The target is a GP-PDE domain-containing protein from Enterococcus aquimarinus.

Target sequence: MYLTAHSGSDQTPENSLAFANFFKDKKGIDVIEVDVRCNPQGELVLSHDALAKKEYVRLSELLLILEGTTIKLNCDLKEANLEPQVYQLAQKNNQWSQIYLSGNVSLNYLKNWPEQLLINLENFVGRQGQSPMWDEDDACEKLEWLGQQGARVINLSHLFYTERLARKGNELELSFSLWTVDDLADIRRYQDQGIFNVTTRRAMEYLNQQEVFR

Starting minibinder sequence: MTEEDKEFAKEQVERLLKMTDDELDKAHKYYAEKIESGEATKRDFTIFMLILKVKNQNLDRFK

Co-folded model of the target and the binder:
């Protein structure tokens, strides 16, 4: 199972160079996650919230910290149409193989990068002009449809993750990436189930707990 | 699905779109805790899903 440090994990500053510097050499960490937006100048910057400051950390600066490491970066896209710019930045440094995309991701890129797109299931439950009610029957139907579109990894809040969705995903040969799991016993339970990825704010706490039980 | 459920969902979308990022984060935490406690209804799961869609600018994805 991949272990992803959510932006700000273990009390590091969210969406910061300090967060990336802290995790870049931590054994047992596979991925770090940050939130990505585009500023008015057309640059990719790190922010969970809508831009209100004059200055933000640039994605290009964070990529330099991870260059030459085994650490992957999950770019949680908070706006549409950012995929080409993330690709161009990462490819310039030969880092595209280190990148996952999640959040506001177009399915059009599944034909190019099927294994690098973490597809947020909640984006597809409920249709425009119909009821946007959560419905597990609809969620299972959307899993099947996403598999037909070429999806490989389904990104999902662990609060929606059920035995029914797990069985459906297994039948379709889909992997699950679950977020944000901050109960350490739940992280271990998901690891024992062979979940593809867990994203947590307590990444080092979990790894330190595993060392005690070795 | 009832007409009452459709009206509820529409009202929640309108409410959530008027929230600041801080209000959305507080709502996200509130509904996550309600789901974790086992007290959440189908409508509570719906609001939680809608919060995620608003955070990802995804209410109108099916253009």
């Amino acid at each position: 199972m991949y272990l992803t440090a959510h932006s700000g994990s273990d009390q590091t500053p969210e969406n910061s160079l300090a967060f990336a510097n802290f995790f870049k050499d931590k054994k047992g960490i596979d991925v770090i996650e940050v939130d990505v937006r585009c500023n008015p100048q057309g640059e990719l910057v790190l922010s969970h919230d809508a831009l209100a400051k004059k200055e933000y950390v640039r994605l290009s600066e964070l990529l330099l910290i991870l260059e030459g490491t085994t650490i992957k970066l999950n770019c949680d896209l908070k706006e549409a149409n950012l995929e080409p710019q993330v690709y161009q930045l990462a490819q310039k440094n030969n880092q595209w193989s280190q990148i996952y995309l999640s959040g506001n991701v177009s399915l059009n890129y599944l034909k190019n990068w099927p294994e690098q797109l973490l597809i947020n299931l909640e984006n597809f439950v409920g249709r425009q002009g119909q009821s946007p009610m959560w419905d597990e029957d609809d969620a299972c139907e959307k899993l099947e449809w996403l598999g037909q579109q070429g999806a490989r990894v389904i990104n999902l809040s662990h609060l929606f993750y059920t035995e029914r969705l797990a069985r459906k995903g297994n039948e379709l040969e889909l992997s699950f990436s679950l977020w944000t799991v901050d109960d350490l016993a739940d992280i271990r339970r998901y690891q024992d189930q062979g979940i593809f990825n867990v994203t947590t704010r307590r990444a080092m706490e979990y790894l330190n707990q595993q060392e005690v039980f070795r | 699905m009832t007409e009452e459920d459709k009206e509820f969902a529409k009202e929640q979308v309108e409410r959530l779109l008027k929230m600041t990022d801080d209000e959305l984060d507080k709502a996200h935490k509130y509904y996550a805790e309600k789901i974790e406690s086992g007290e959440a209804t189908k409508r509570d799961f719906t609001i939680f899903m809608l919060i995620l869609k608003v955070k990802n600018q995804n209410l109108d994805r099916f253009k």

Nothing here was measured: every structure and every effect on binding comes from computational prediction.

## Variant 1: D25→Y, H28→Y and T46→G

In the binder's second helix, D25 lies near the target's like-charged D49, and H28 grazes the target's W179. In the third helix, T46 rests against the target's M133 and hydrogen-bonds to its W134 backbone.

For this variant, the predicted strength of binding shrinks, and the starting design remains the running best. No reliable binding pose emerges. Glycine gives up the threonine side chain and tends to destabilize helices, but either tyrosine could also be responsible.

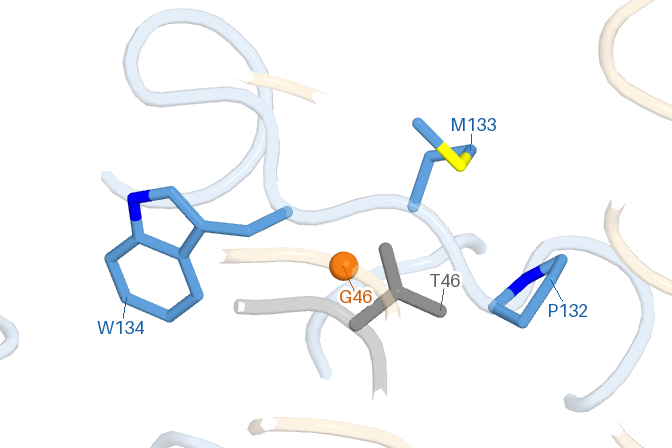
T46→G is shown near the target's P132, M133 and W134, with the old side chain in gray, the new residue in orange and target residues in blue. In every panel, a dashed line is a polar contact in that particular model; only those that persist from model to model count as bonds in the text.

## Variant 2: D21→M and T46→V

The binder's D21, in helix 2, contacts the target's D49 despite their shared charge and hydrogen-bonds to its A50 backbone. T46 again starts beside the target's M133 and W134.

The computed verdict on this pair is greatly reduced binding, and its placement is uncertain. Valine has threonine's shape without the hydroxyl, and methionine cannot replace aspartate's hydrogen bond. Either loss might matter.

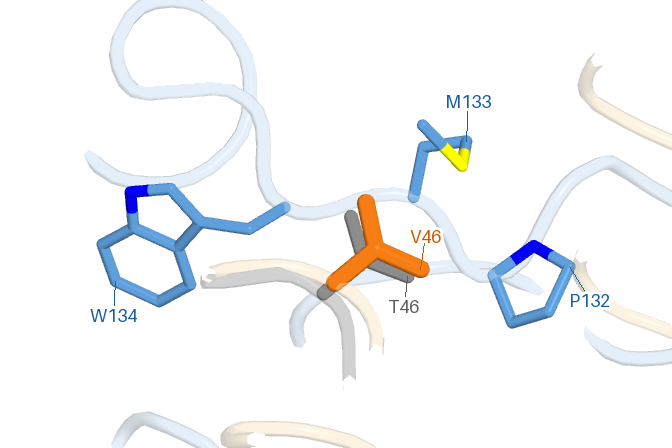
T46→V, overlaid on the earlier design's pose, is shown with the target's P132, M133 and W134.

## Variant 3: F62→L

F62 sits in the binder's C-terminal loop and only brushes the target's G126.

The F62→L variant is predicted to lose much of its affinity for the target. It has no dependable pose, and so slight an original contact does not explain the drop.

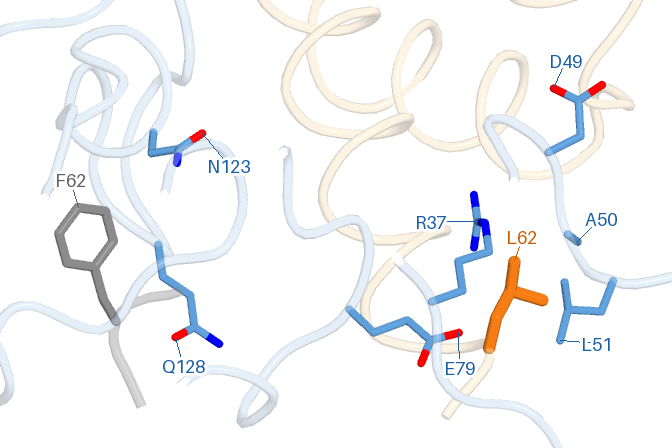
F62→L, overlaid on the earlier design's pose, is shown with target residues including R37, D49, E79 and N123.

## Variant 4: F62→Q

The same phenylalanine, at the edge of the target's G126, now becomes a polar glutamine.

For the F62→Q variant, the modelled strength of binding falls sharply, again without a trustworthy pose. Neither an aliphatic nor a polar replacement serves, so the aromatic ring may help organize the binder's tail. The starting design is still the running best.

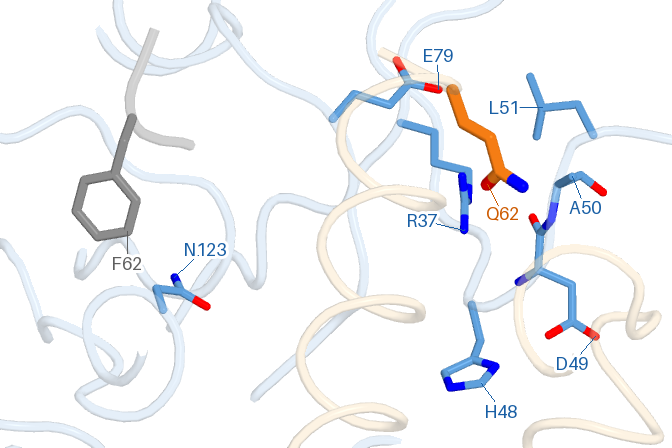
F62→Q, overlaid on the earlier design's pose, is shown with target residues including R37, H48, D49 and N123.

## Variant 5: K53→L

The binder's K53, in helix 3, hydrogen-bonds to the backbone of the target's E122 and V125.

The predicted verdict on K53→L is improved binding, and it becomes the running best. L53 packs against the target's E122. Elsewhere, the binder's D5 and K6 reach the target's P132 and its R43 reaches M133, while its M49 leaves M133. Leucine favors helices and is cheaper to bury than a charged lysine, which may outweigh the lost hydrogen bonds.

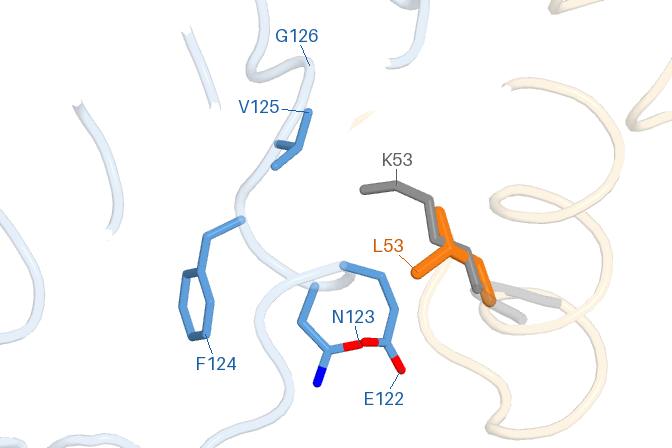
K53→L is shown beside the target's residues E122 through G126.

## Variant 6: K6→Q

In the running best, K6 of the binder's first helix leans on the target's P132.

The K6→Q variant is expected to keep roughly the affinity of the running best, and it is not carried forward. Q6 contacts the target's Q130 and hydrogen-bonds to its S131 backbone, but the binder's D5 and A9 slip off P132. The gains and losses along this target loop appear to cancel.

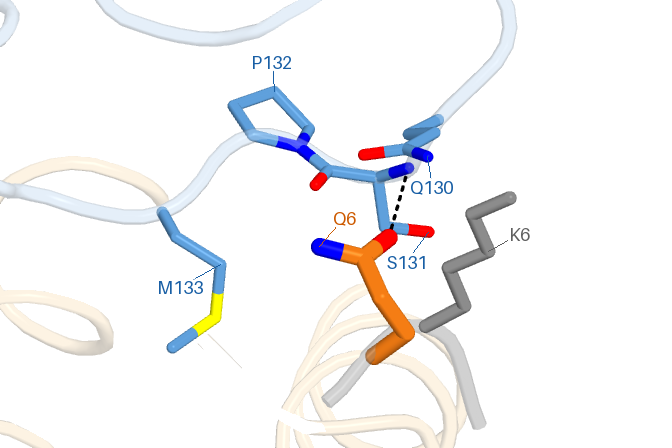
K6→Q is shown with the target's Q130, S131, P132 and M133.

## Variant 7: D5→G, D21→E and M49→I

The binder's D5, in helix 1, hydrogen-bonds to the target's S131 and lies against P132 and M133. D21 adjoins the target's D49, and M49, in helix 3, contacts the target's V125 and W134.

For this variant, the computed strength of binding drops steeply, so it is set aside. G5 scarcely reaches the target's S131, and E21 retains the like-charge pairing. I49 adds the target's P132 and F160, yet the binder's K6 and A9 leave P132 and its I35 leaves L159. Glycine may loosen helix 1, or branched isoleucine may fit poorly; the edits cannot be separated.

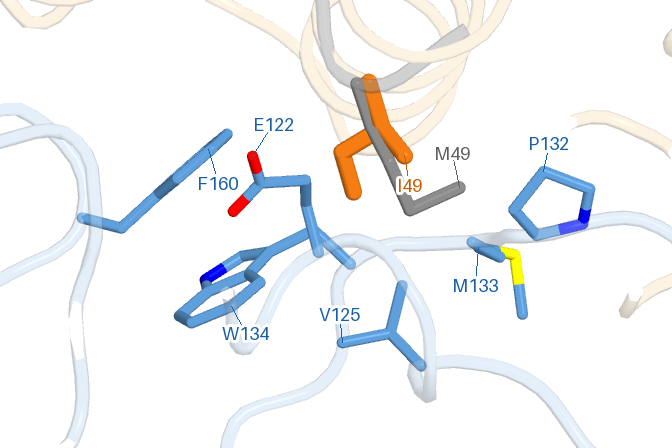
M49→I is shown among the target's E122, V125, P132, M133, W134 and F160.

## Variant 8: F45→Y and Q57→L

The binder's F45, in helix 3, lies against the target's W134 and F160. Q57, in the following loop, lightly contacts the target's R37, K78, E79 and N104.

The modelled verdict on this pair is much weaker binding, with no clear pose. Tyrosine brings a hydroxyl to an aromatic patch, while leucine puts a nonpolar group among polar and charged residues. Either mismatch is plausible.

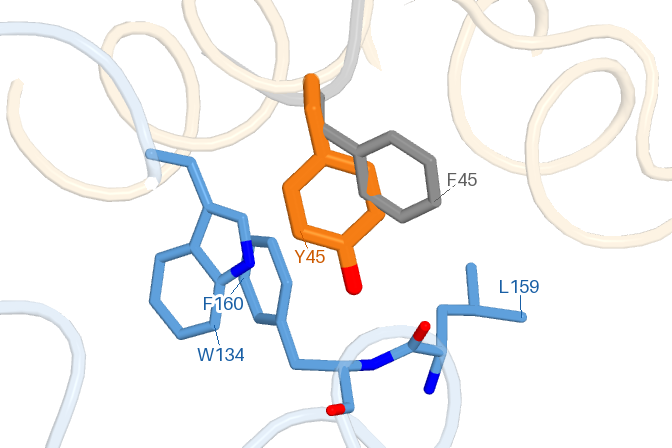
F45→Y, overlaid on the earlier design's pose, is shown with the target's W134, L159 and F160.

## Variant 9: A32→E, T46→I and M49→I

A32, in the binder's helix 2, just reaches the target's L159. T46 contacts the target's M133 and W134 backbone, and M49 its V125 and W134.

This variant is predicted to lose a great deal of affinity, and its position on the target is unresolved. A charge beside leucine could be costly, as could isoleucine at either helix 3 site. Every variant that replaces T46 has fared worse, but none changes it alone.

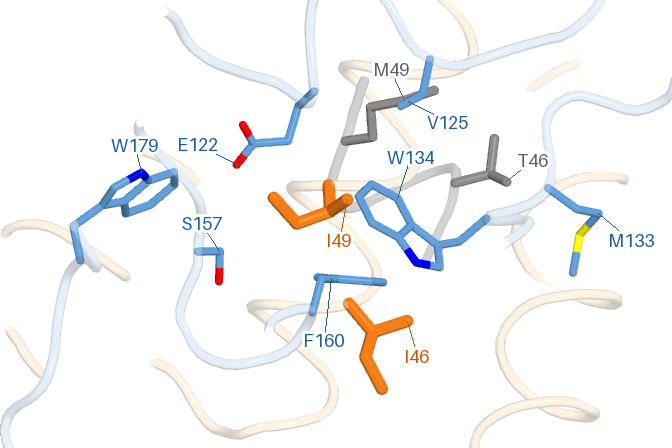
M49→I and T46→I are shown with target residues including V125, M133, W134 and F160.

## Variant 10: R61→F

R61, in the binder's tail, hydrogen-bonds to the backbone of the target's E122 and V125 and rests on G126 and R127.

For the R61→F variant, the expected strength of binding declines sharply, so arginine stays. F61 packs against the target's R127 and P132 but makes no hydrogen bonds, and the binder's D5 and K6 lose P132. Arginine probably suits the exposed backbone carbonyls where the target's short helix ends, and a phenyl ring cannot satisfy them.

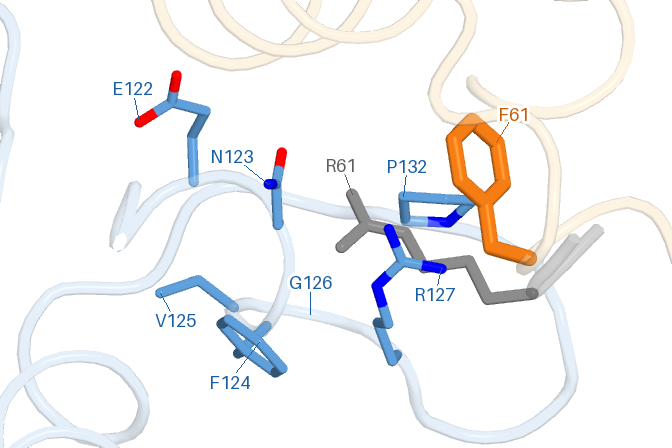
R61→F is shown with the target's residues E122 through R127 and P132.

## Variant 11: F48→I, M49→I and Q57→L

The binder's F48, in helix 3, covers the target's S157, L159 and F160. M49 meets the target's V125 and W134, while Q57 skims the polar group of residues around its K78.

The predicted verdict on these edits is far weaker binding, and no convincing pose is found. Adjacent isoleucines may be too short and rigid to replace the original side chains. Q57→L also appears in an earlier losing variant, so it remains a suspect.

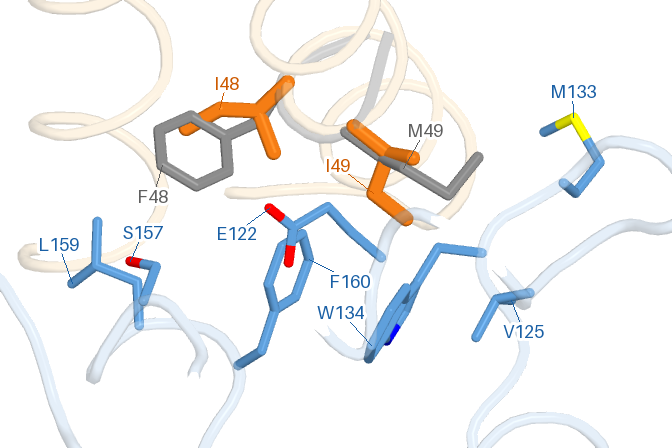
M49→I and F48→I, overlaid on the earlier design's pose, are shown with target residues including V125, W134, S157, L159 and F160.

## Variant 12: A32→M

Here the binder's A32, which makes only glancing contact with the target's L159, changes alone.

The A32→M variant is expected to lose affinity, and the K53→L design remains the running best. M32 does pack against the target's L159, while the binder's D5 loses P132. The contacts offer no clear explanation, though they show that more packing need not help.

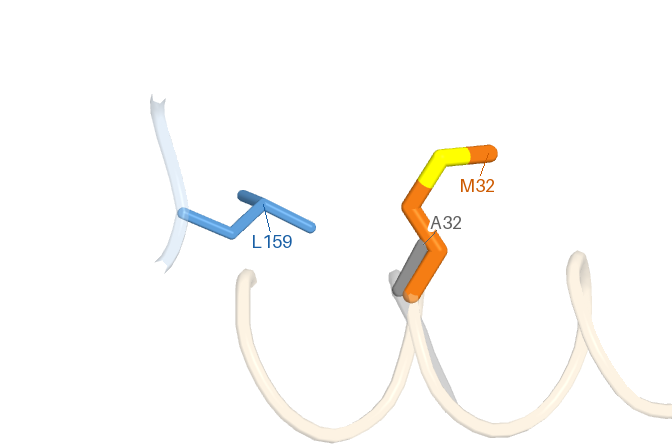
A32→M is shown beside the target's L159.

## Variant 13: M49→F

The binder's M49, resting on the target's V125 and W134, now becomes aromatic.

For the M49→F variant, the predicted strength of binding grows, making it the running best. F49 keeps both neighbors and adds the target's E122, P132, M133 and F160, although the binder's D5 and K6 lose some loop contacts. The broad ring probably fills this largely hydrophobic pocket better than methionine. Isoleucine is also hydrophobic but smaller, and it has appeared only in losing combinations, so shape may matter too.

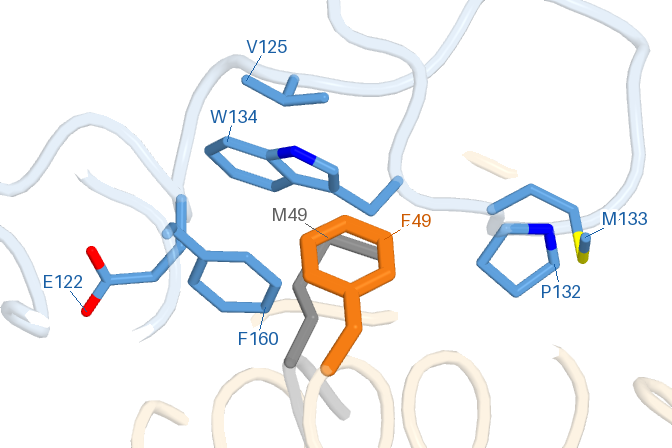
M49→F is shown among the target's E122, V125, P132, M133, W134 and F160.

## Variant 14: E36→Y, F45→K and F48→Y

The binder's E36, in helix 2, touches the target's L159. F45 now contacts the target's F160, and F48 lies across its S157, L159 and F160.

The computed verdict on this trio is improved binding, and all three edits join the running best. Y36 packs against the target's H158, L159, D183 and D186, hydrogen-bonding to both aspartates. Y48 preserves the old packing and adds a hydrogen bond to the target's S157, while K45 hardly reaches F160.

Tyrosine likely suits these sites because its ring covers nonpolar surface while its hydroxyl finds a polar partner. Replacing E36 also removes a negative charge near the aspartates. Still, no edit can be credited individually.

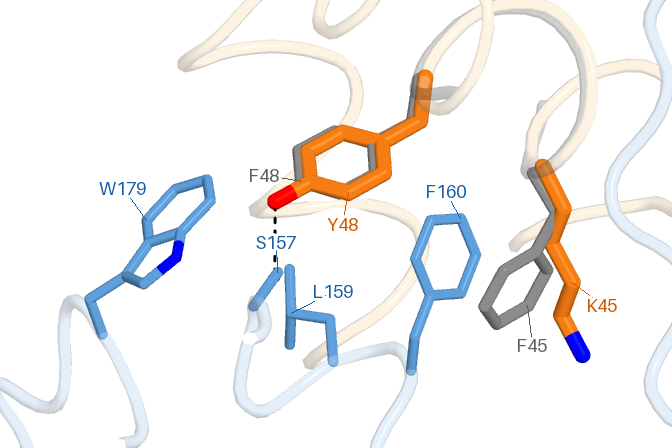
F48→Y and F45→K are shown with the target's S157, L159, F160 and W179.

## Variant 15: D21→N

The binder's D21 still sits against the target's negatively charged D49.

The D21→N variant is predicted to keep about the same affinity as the running best, and it is not adopted. N21 removes the like-charge pairing but retains only faint contact with D49. Relief from repulsion may offset lost packing, or this spot may contribute little.

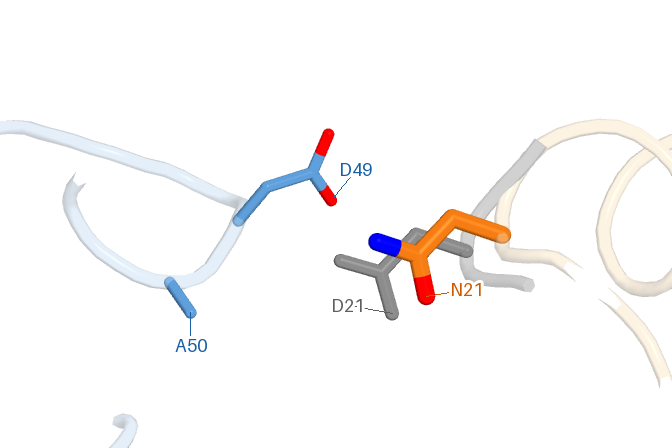
D21→N is shown near the target's D49 and A50.

## Variant 16: M1→Q and A9→V

M1, at the binder's N-terminus, rests on the target's S131 and M133. A9, in helix 1, grazes the target's S131 and P132.

For this variant, the modelled strength of binding grows, and both edits are kept. Q1 adds contact with the target's Q130 and a hydrogen bond to its S131 backbone. V9 packs against the target's S131 and P132, and the binder's D5 regains M133. An amide suits exposed backbone and valine may close a small gap, though their separate contributions are unknown.

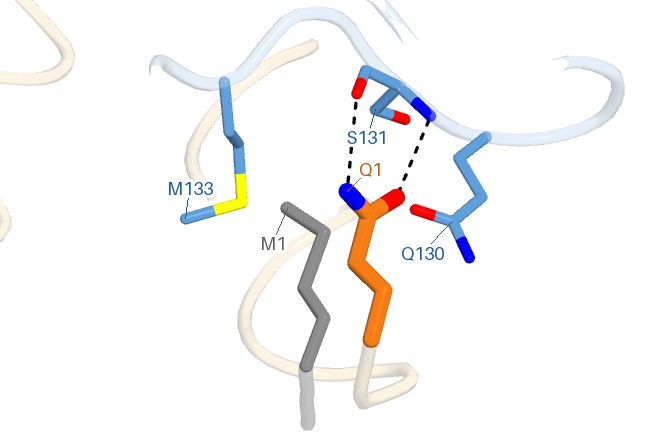
M1→Q is shown with the target's Q130, S131 and M133.

## The final design and what the target favors

The overall best carries M1→Q, A9→V, E36→Y, F45→K, F48→Y, M49→F and K53→L. Its predicted binding is far better than that of the starting design, and its interface is modelled with confidence.

Final sequence: QTEEDKEFVKEQVERLLKMTDDELDKAHKYYAEKIYSGEATKRDKTIYFLILLVKNQNLDRFK

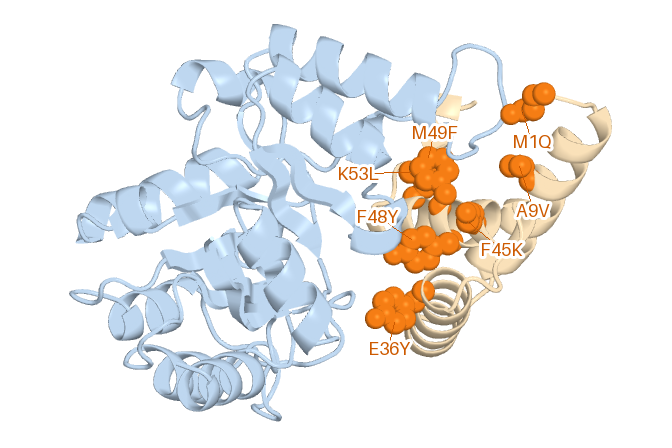
The whole final complex is shown with the target in pale blue, the binder in pale orange and side chains that differ from the start as orange spheres.

The predictions favor a hydrophobic center on helix 3. Binder position 49 does best with phenylalanine among the target's V125, P132, W134 and F160, while L52 lies against the target's E122, F160 and W179. Leucine is preferred to lysine at binder position 53, although it makes no notable contact in the final model.

Around that center, the predictions favor side chains that both pack and hydrogen-bond. Within the combinations tried, these are Y36 toward the target's D183 and D186, Y48 toward its S157, and Q1 along its S131 loop, with the small hydrophobic V9 nearby. At the binder's other end, N56 and N58 hydrogen-bond to the target's N123, R61 engages the neighboring backbone, and F62 now packs against the target's G126, S131 and P132.

The clearest edits to avoid are R61→F, F62→L, F62→Q and, less severely, A32→M. Replacing D5 with glycine, changing T46, putting isoleucine at 48 or 49, and putting leucine at 57 are suspect only as parts of combinations. Glutamine at binder position 6 and neutralizing D21 bring no clear predicted benefit.